The binder covers a patch of RecQ-mediated genome instability protein 2 where beta strands expose valine, methionine and tryptophan side chains beside a lysine. A proline-rich N-terminal segment and a loop bearing another lysine border this largely hydrophobic surface.

Target sequence: MAGEPRSPPVKVLAAQLRQCRRAAGGPWLLGREEAGKGPLAVPVVWMQGTVLAVEAGGARGGSARLQDESGPFTVLGVERVPKGRPCLSAGKYVMVMGLVHSCSPEPILQAVKMTDLSDNPIHRSMWSFEVEDLHRNIS

Starting minibinder, 92 residues: GYIGKFRVRVYLSKEASDEELEDTIEYLKYFLKLFVNGVKFLKIKTFKKGNYKVVEVVATAVNAKVKDVLMTARFAVAGDEYVKRVEVVRLN

The binder presents two helices. Helix 1 runs from Glu19 and Asp23, paired with target Lys83, through the hydrophobic row of Tyr27, Tyr30, Phe31, Leu34 and Phe35. Helix 2 and the following loop meet target Pro8, Pro9, Trp46, Met97 and Lys113. All structures and binding effects here come from computation rather than measurement. Each round makes replacements in the incumbent, the best design so far, and is judged against it.

## Round 1: A78W

What does A78W, a much larger side chain in the loop after helix 2, do?

Prediction: Binding is about the same. Tryptophan keeps the alanine's contact with target Trp46 and its backbone hydrogen bond to Lys113, and also reaches Pro8 and Pro9. The added packing brings no clear benefit, so Ala78 stays.

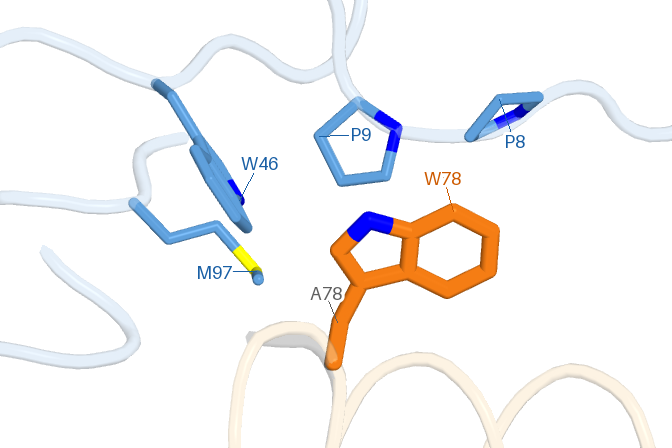
A78W, with the old side chain in gray, the new in orange, and target Pro8, Pro9, Trp46 and Met97 in blue. These views use one predicted model apiece and draw its polar contacts as dashes; the text counts only contacts that most of the models share.

## Round 2: D23E+M71I

How does D23E+M71I, one replacement in each helix, fare?

Prediction: Little changes, and the incumbent remains. The longer Glu23 still lies against target Lys83, but the salt bridges to it from binder positions 19 and 23 disappear. Ile71 only grazes target Arg6, whereas methionine rested on Pro8. Those lost contacts appear dispensable here.

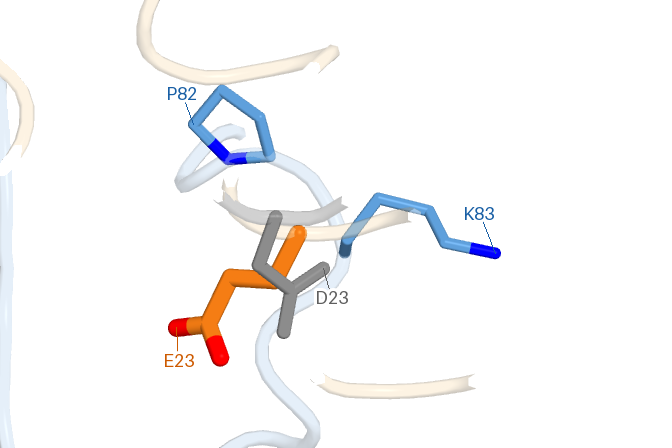
D23E beside target Pro82 and Lys83.

## Round 3: Y27L+N37V

What follows from Y27L+N37V, in helix 1 and the loop beyond it?

Prediction: The variant is predicted to bind worse, and cannot be placed reliably on the target. Binder Tyr27 had packed against target Pro82 and Lys113 and hydrogen-bonded to the Pro82 backbone, while Asn37 had no regular partner. Losing the tyrosine's ring and hydroxyl is the likelier cause, though neither replacement is tested alone.

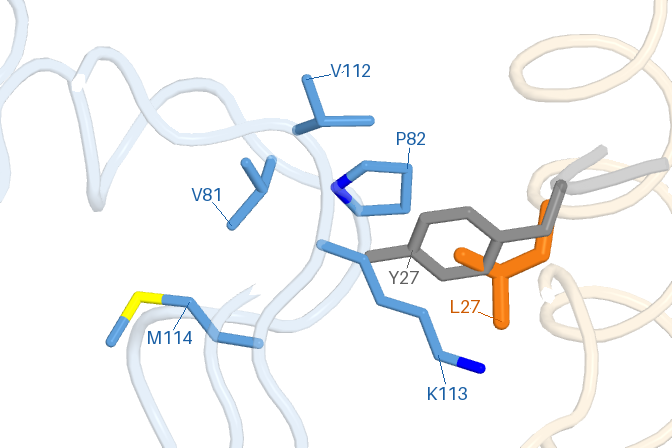
Y27L among target Val81, Pro82, Val112, Lys113 and Met114.

## Round 4: N63D

Does N63D, adding a negative charge to a binder loop, matter?

Prediction: The two designs come out about level. Neither side chain holds a contact with the target. Elsewhere, binder Glu19 loses its salt bridge to target Lys83, again at no evident cost. Asn63 is retained.

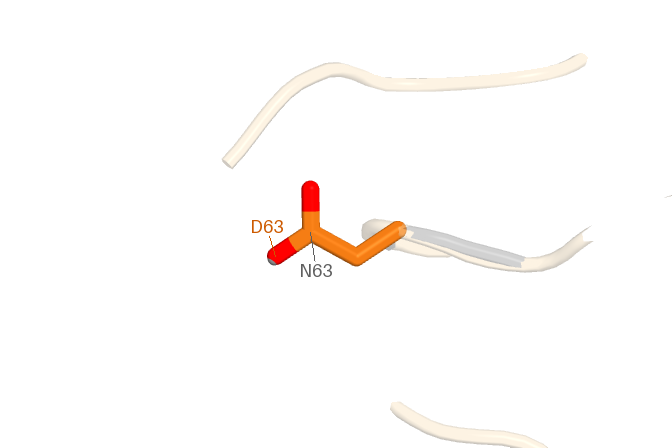
N63D, with no target residue near enough to draw.

## Round 5: F31Y+L34I

What about F31Y+L34I, two conservative replacements in helix 1?

Prediction: This pair is predicted to bind worse, with no dependable bound arrangement. In the incumbent, Phe31 sits against target Met97, Val112 and Lys113, and Leu34 also touches Val112. A hydroxyl may be costly to bury there, or beta-branched isoleucine may fit the helix poorly; the two effects cannot be separated.

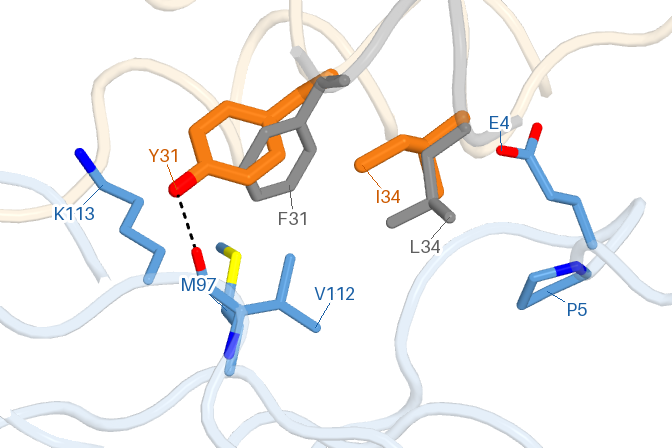
F31Y+L34I with target Glu4, Pro5, Met97, Val112 and Lys113.

## Round 6: F35L+D80N

What happens when F35L+D80N shrinks a helix 1 side chain and neutralizes a loop acid?

Prediction: The design is predicted to bind far worse, and its placement becomes uncertain. Binder Phe35 had covered target Pro5 and Val44, and Asp80 had formed a salt bridge with target Lys113, which asparagine cannot make. Either loss could be responsible. The starting design remains the incumbent.

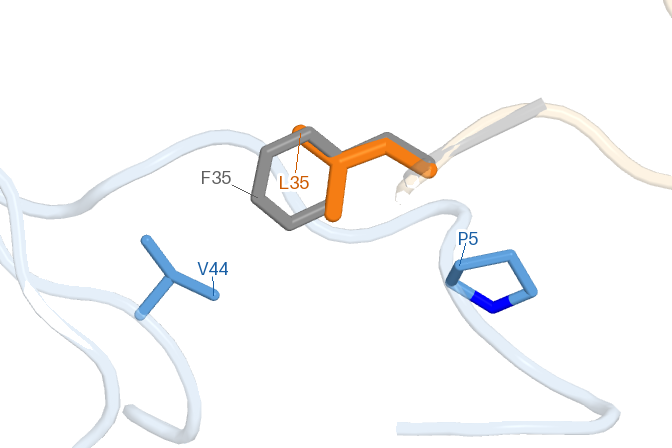
F35L laid onto the earlier pose, near target Pro5 and Val44.

## Round 7: F75L

How does the binder respond to F75L, exchanging a ring for a smaller aliphatic group in helix 2?

Prediction: It is predicted to bind far better, and F75L is carried forward. Phenylalanine touched target Pro8, Pro9, Trp46 and Met97; leucine keeps Pro9 and Met97. Meanwhile binder Tyr27 gains contact with target Val81, and Glu19 loses its salt bridge. Leucine may let the helices settle more comfortably, suggesting that fit matters more here than reach.

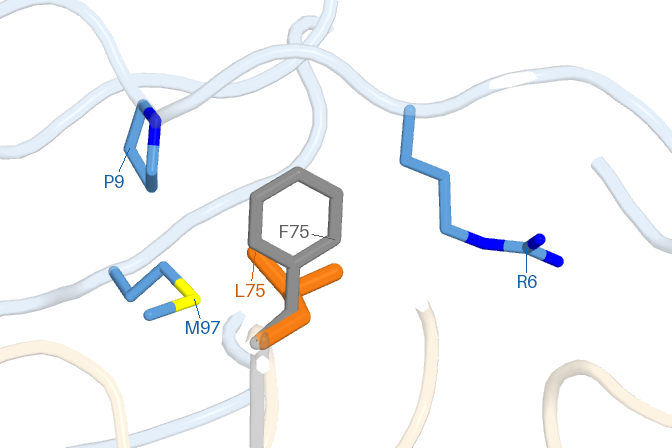
F75L with target Arg6, Pro9 and Met97.

## Round 8: E81K

What does E81K, a charge reversal in the loop after helix 2, bring?

Prediction: The variant is predicted to bind worse and is set aside. Binder Glu81 hydrogen-bonded to target His123 in the starting design, but has no steady partner in the incumbent, and lysine finds none either. The contacts do not explain the decline.

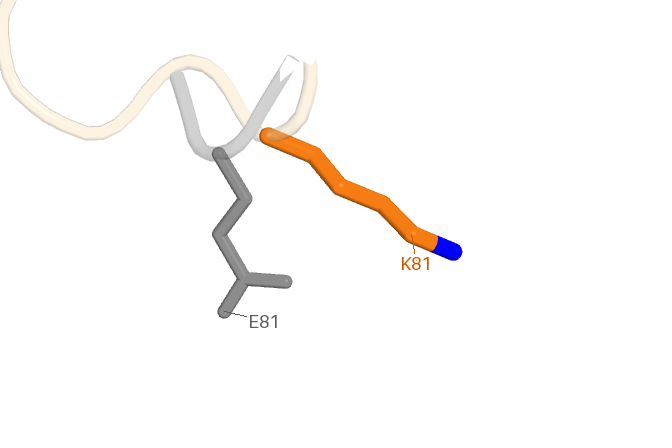
E81K, with no target residue within drawing range.

## Round 9: E22Q+E81K

And if that reversal is joined by a neutral amide in helix 1, as E22Q+E81K?

Prediction: This too is predicted to bind worse, leaving the incumbent in place. Neither position engages the target consistently, before or after. Both replacements make the binder more positive, but no direct contact accounts for the result.

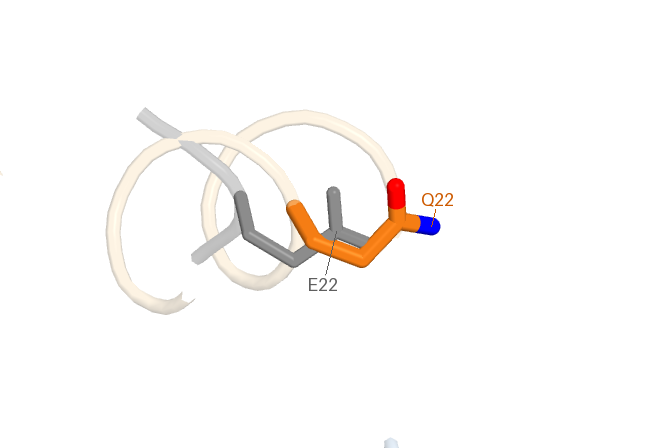
E22Q, with no target residue close enough to show.

## Round 10: F35L

What does F35L do on its own at the end of helix 1?

Prediction: With leucine, the design is predicted to bind far worse, and no trustworthy pose emerges. In the incumbent, Phe35 rests on target Leu99. Since leucine is also hydrophobic, this position probably needs the size or flat face of the ring. The exchange that suits position 75 does not transfer here.

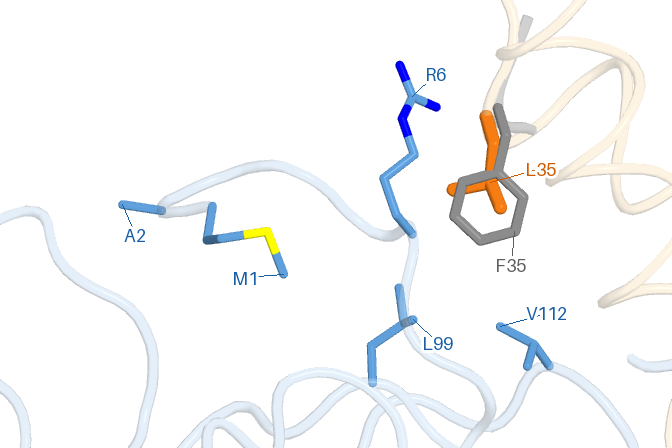
F35L with target Met1, Ala2, Arg6, Leu99 and Val112.

## Round 11: V36L

How does V36L, one carbon more in the loop after helix 1, compare?

Prediction: Binding is essentially unchanged. Valine has no lasting target contact, and leucine merely brushes target Arg6, seemingly too little to count. The incumbent keeps Val36.

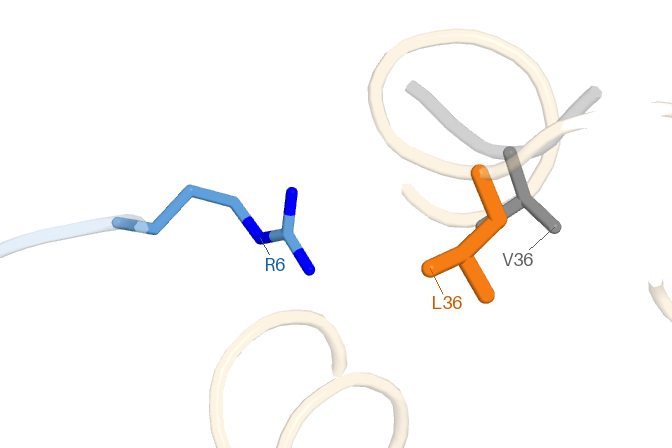
V36L near target Arg6.

## Round 12: F35N

What comes of F35N, putting a small polar side chain in helix 1?

Prediction: The asparagine variant is predicted to bind far worse and is dropped. Where Phe35 lay against target Leu99, there is now no well-defined complex. An amide offers little nonpolar surface, which fits the inference that this site needs a large hydrophobic ring.

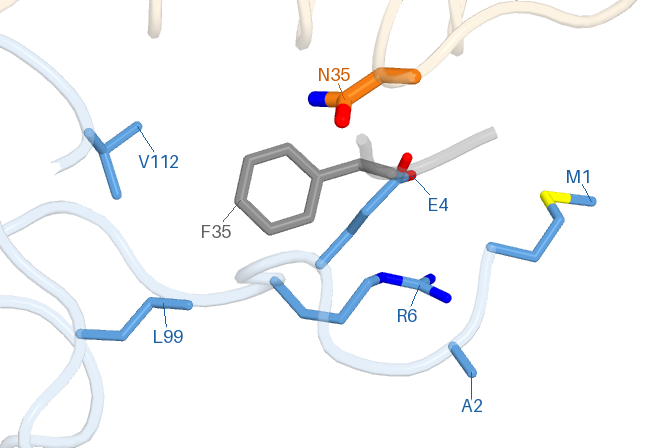
F35N with target residues including Arg6, Leu99 and Val112.

## Round 13: L75I

Does the target distinguish between isomers in helix 2, with L75I?

Prediction: It does, and isoleucine is predicted to bind far worse. It retains target Pro9 but loses Met97. The binder also gives up the Asp23 salt bridge to target Lys83 and the Tyr27 contact with Val81, although its Phe35 gains Val44. Branching next to the backbone may change how the helix seats. Leu75 stays.

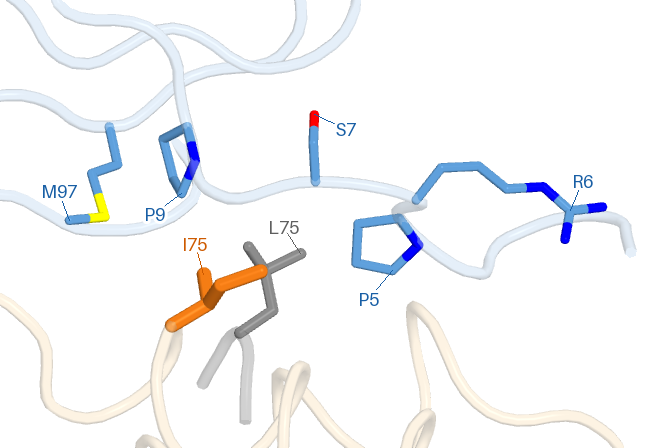
L75I with target Pro5, Arg6, Ser7, Pro9 and Met97.

## Round 14: Y27Q+F35E

What if Y27Q+F35E swaps two helix 1 aromatics for polar side chains?

Prediction: The result is predicted to bind far worse, and its position on the target is unresolved. In the incumbent, Tyr27 packs against target Val81, Pro82 and Lys113 and hydrogen-bonds to the backbones of Pro82 and Met114, while Phe35 meets Leu99. Removing Phe35 could suffice, so the tyrosine's share is unknown.

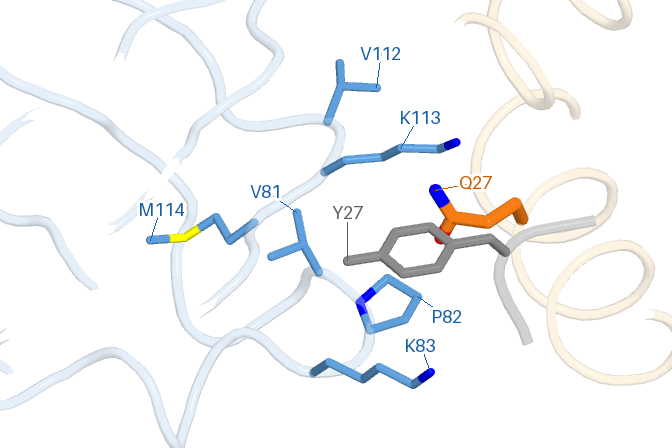
Y27Q among target Val81, Pro82, Lys83, Val112, Lys113 and Met114.

## Round 15: V36L+E81K

What do two earlier loop replacements do together, as V36L+E81K?

Prediction: The combination is predicted to bind far better and becomes the incumbent. The binder shifts, and two previously unengaged positions find partners: Leu36 lies on target Pro5, and Lys81 forms a salt bridge with target Asp119. The backbone of binder Leu34 gains a hydrogen bond to target Arg6, and Glu20 takes over from Asp23 in pairing with target Lys83.

Alone, V36L was neutral and E81K unfavorable, so the credit belongs to the pair. Perhaps together they support a pose that neither can hold separately.

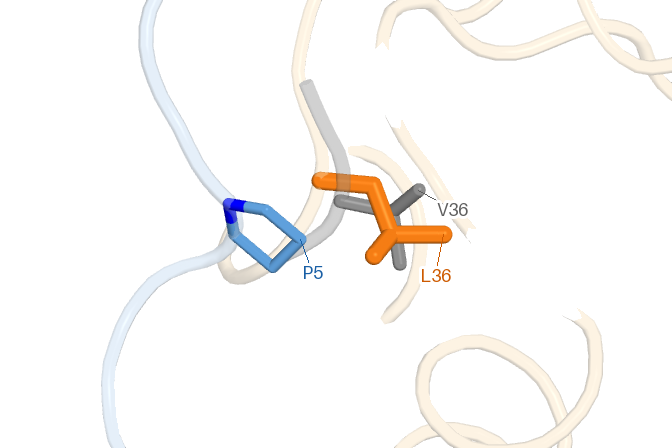
V36L beside target Pro5.

## Round 16: M71Y+A78E

Where does M71Y+A78E lead, with a ring in helix 2 and an acid in the next loop?

Prediction: This design is predicted to bind far worse and is not kept. Tyr71 meets target Arg6, where methionine met Pro8. Glu78 keeps target Trp46 and the backbone bond to Lys113, but trades Met95 for Pro9 and Met97. The pose moves, and binder Tyr27 loses its bond to target Met114. A charge among nonpolar groups is plausibly costly, though Tyr71 may contribute.

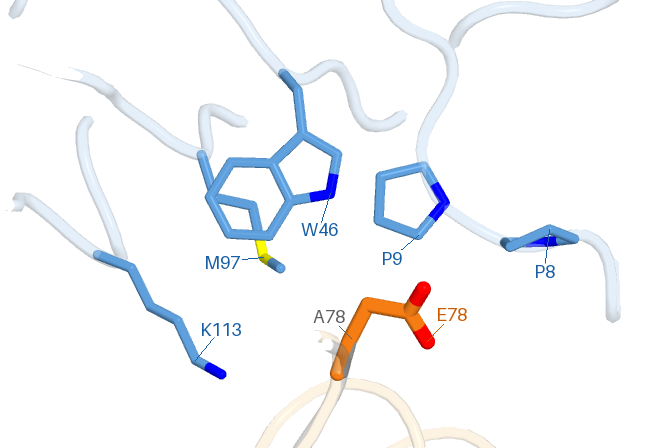
A78E with target Pro8, Pro9, Trp46, Met97 and Lys113.

## Round 17: A78Q

How does an uncharged side chain, A78Q, do at that loop position?

Prediction: The glutamine variant is predicted to bind far worse, so alanine stays. Contact with target Trp46 survives, but packing on Met95 and the backbone bond to Lys113 are lost, and binder Phe35 leaves target Ser7 and Pro8. Tryptophan was tolerated in the starting design, so bulk alone is a doubtful explanation; polarity or the newer pose may matter.

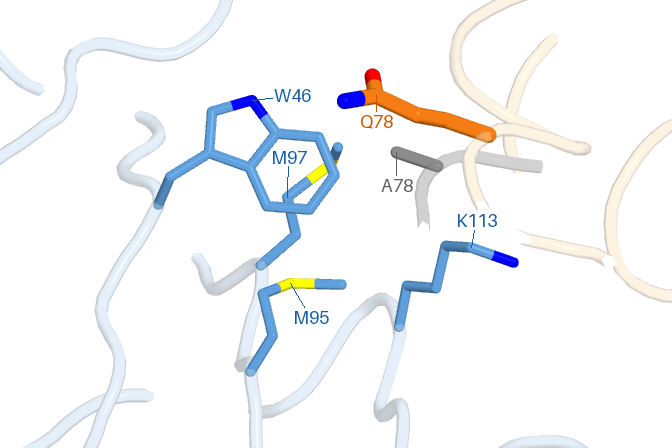
A78Q with target Trp46, Met95, Met97 and Lys113.

## Round 18: L75D

What is the effect of L75D, a short acid in helix 2?

Prediction: It is predicted to bind far worse, and the incumbent stands. Aspartate forms a salt bridge with target Arg6 and keeps leucine's neighbors Pro9, Trp46 and Met97, but loses Pro8. The backbone bonds from binder Leu34 and Phe35 to Arg6 also vanish. The ion pair probably cannot repay these losses and the cost of stripping water from a carboxylate.

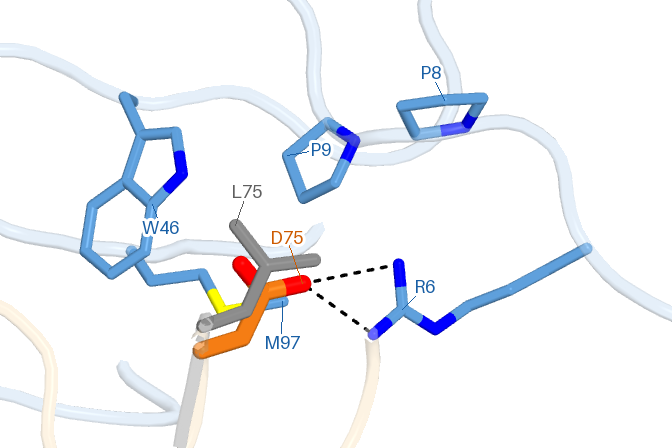
L75D with target Arg6, Pro8, Pro9, Trp46 and Met97.

## The resulting design

The best design overall is that of round 15. It carries V36L+F75L+E81K and is predicted to bind far better than the start, with a confidently modelled interface.

Final sequence: GYIGKFRVRVYLSKEASDEELEDTIEYLKYFLKLFLNGVKFLKIKTFKKGNYKVVEVVATAVNAKVKDVLMTARLAVAGDKYVKRVEVVRLN

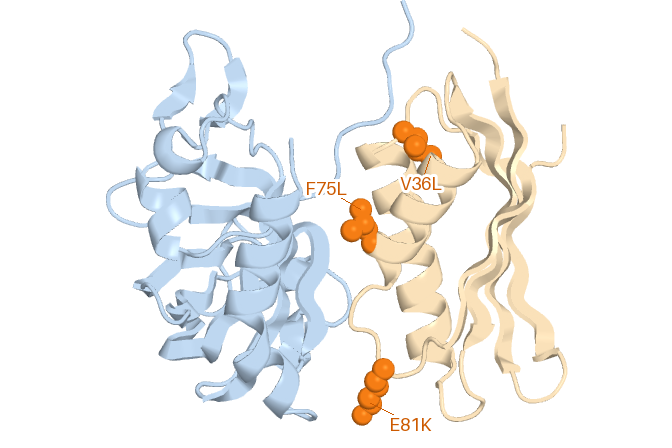
The whole final complex, with the target in pale blue, the binder in pale orange, and side chains that differ from the start as orange spheres.

The predictions favor a closely fitted hydrophobic center. Binder position 75 does best with leucine against target Pro8, Pro9, Trp46 and Met97, well ahead of phenylalanine, isoleucine or aspartate. Position 35 favors phenylalanine, which finally lies along target Arg6 to Pro9. Alanine suffices at 78, touching target Trp46 and Met95 while its backbone bonds to Lys113. Binder Tyr27, Phe31 and Leu34, covering target Pro82, Val112 and Lys113, seem worth keeping, though that evidence comes only from paired replacements.

At the rim, the predictions favor binder Leu36 and Lys81 together, reaching target Pro5 and Asp119, with acids such as Glu20 and Asp80 facing the target's Lys83 and Lys113. They argue against smaller or polar side chains at 35, beta branching or an acid at 75, glutamine and possibly glutamate at 78, and Lys81 without Leu36.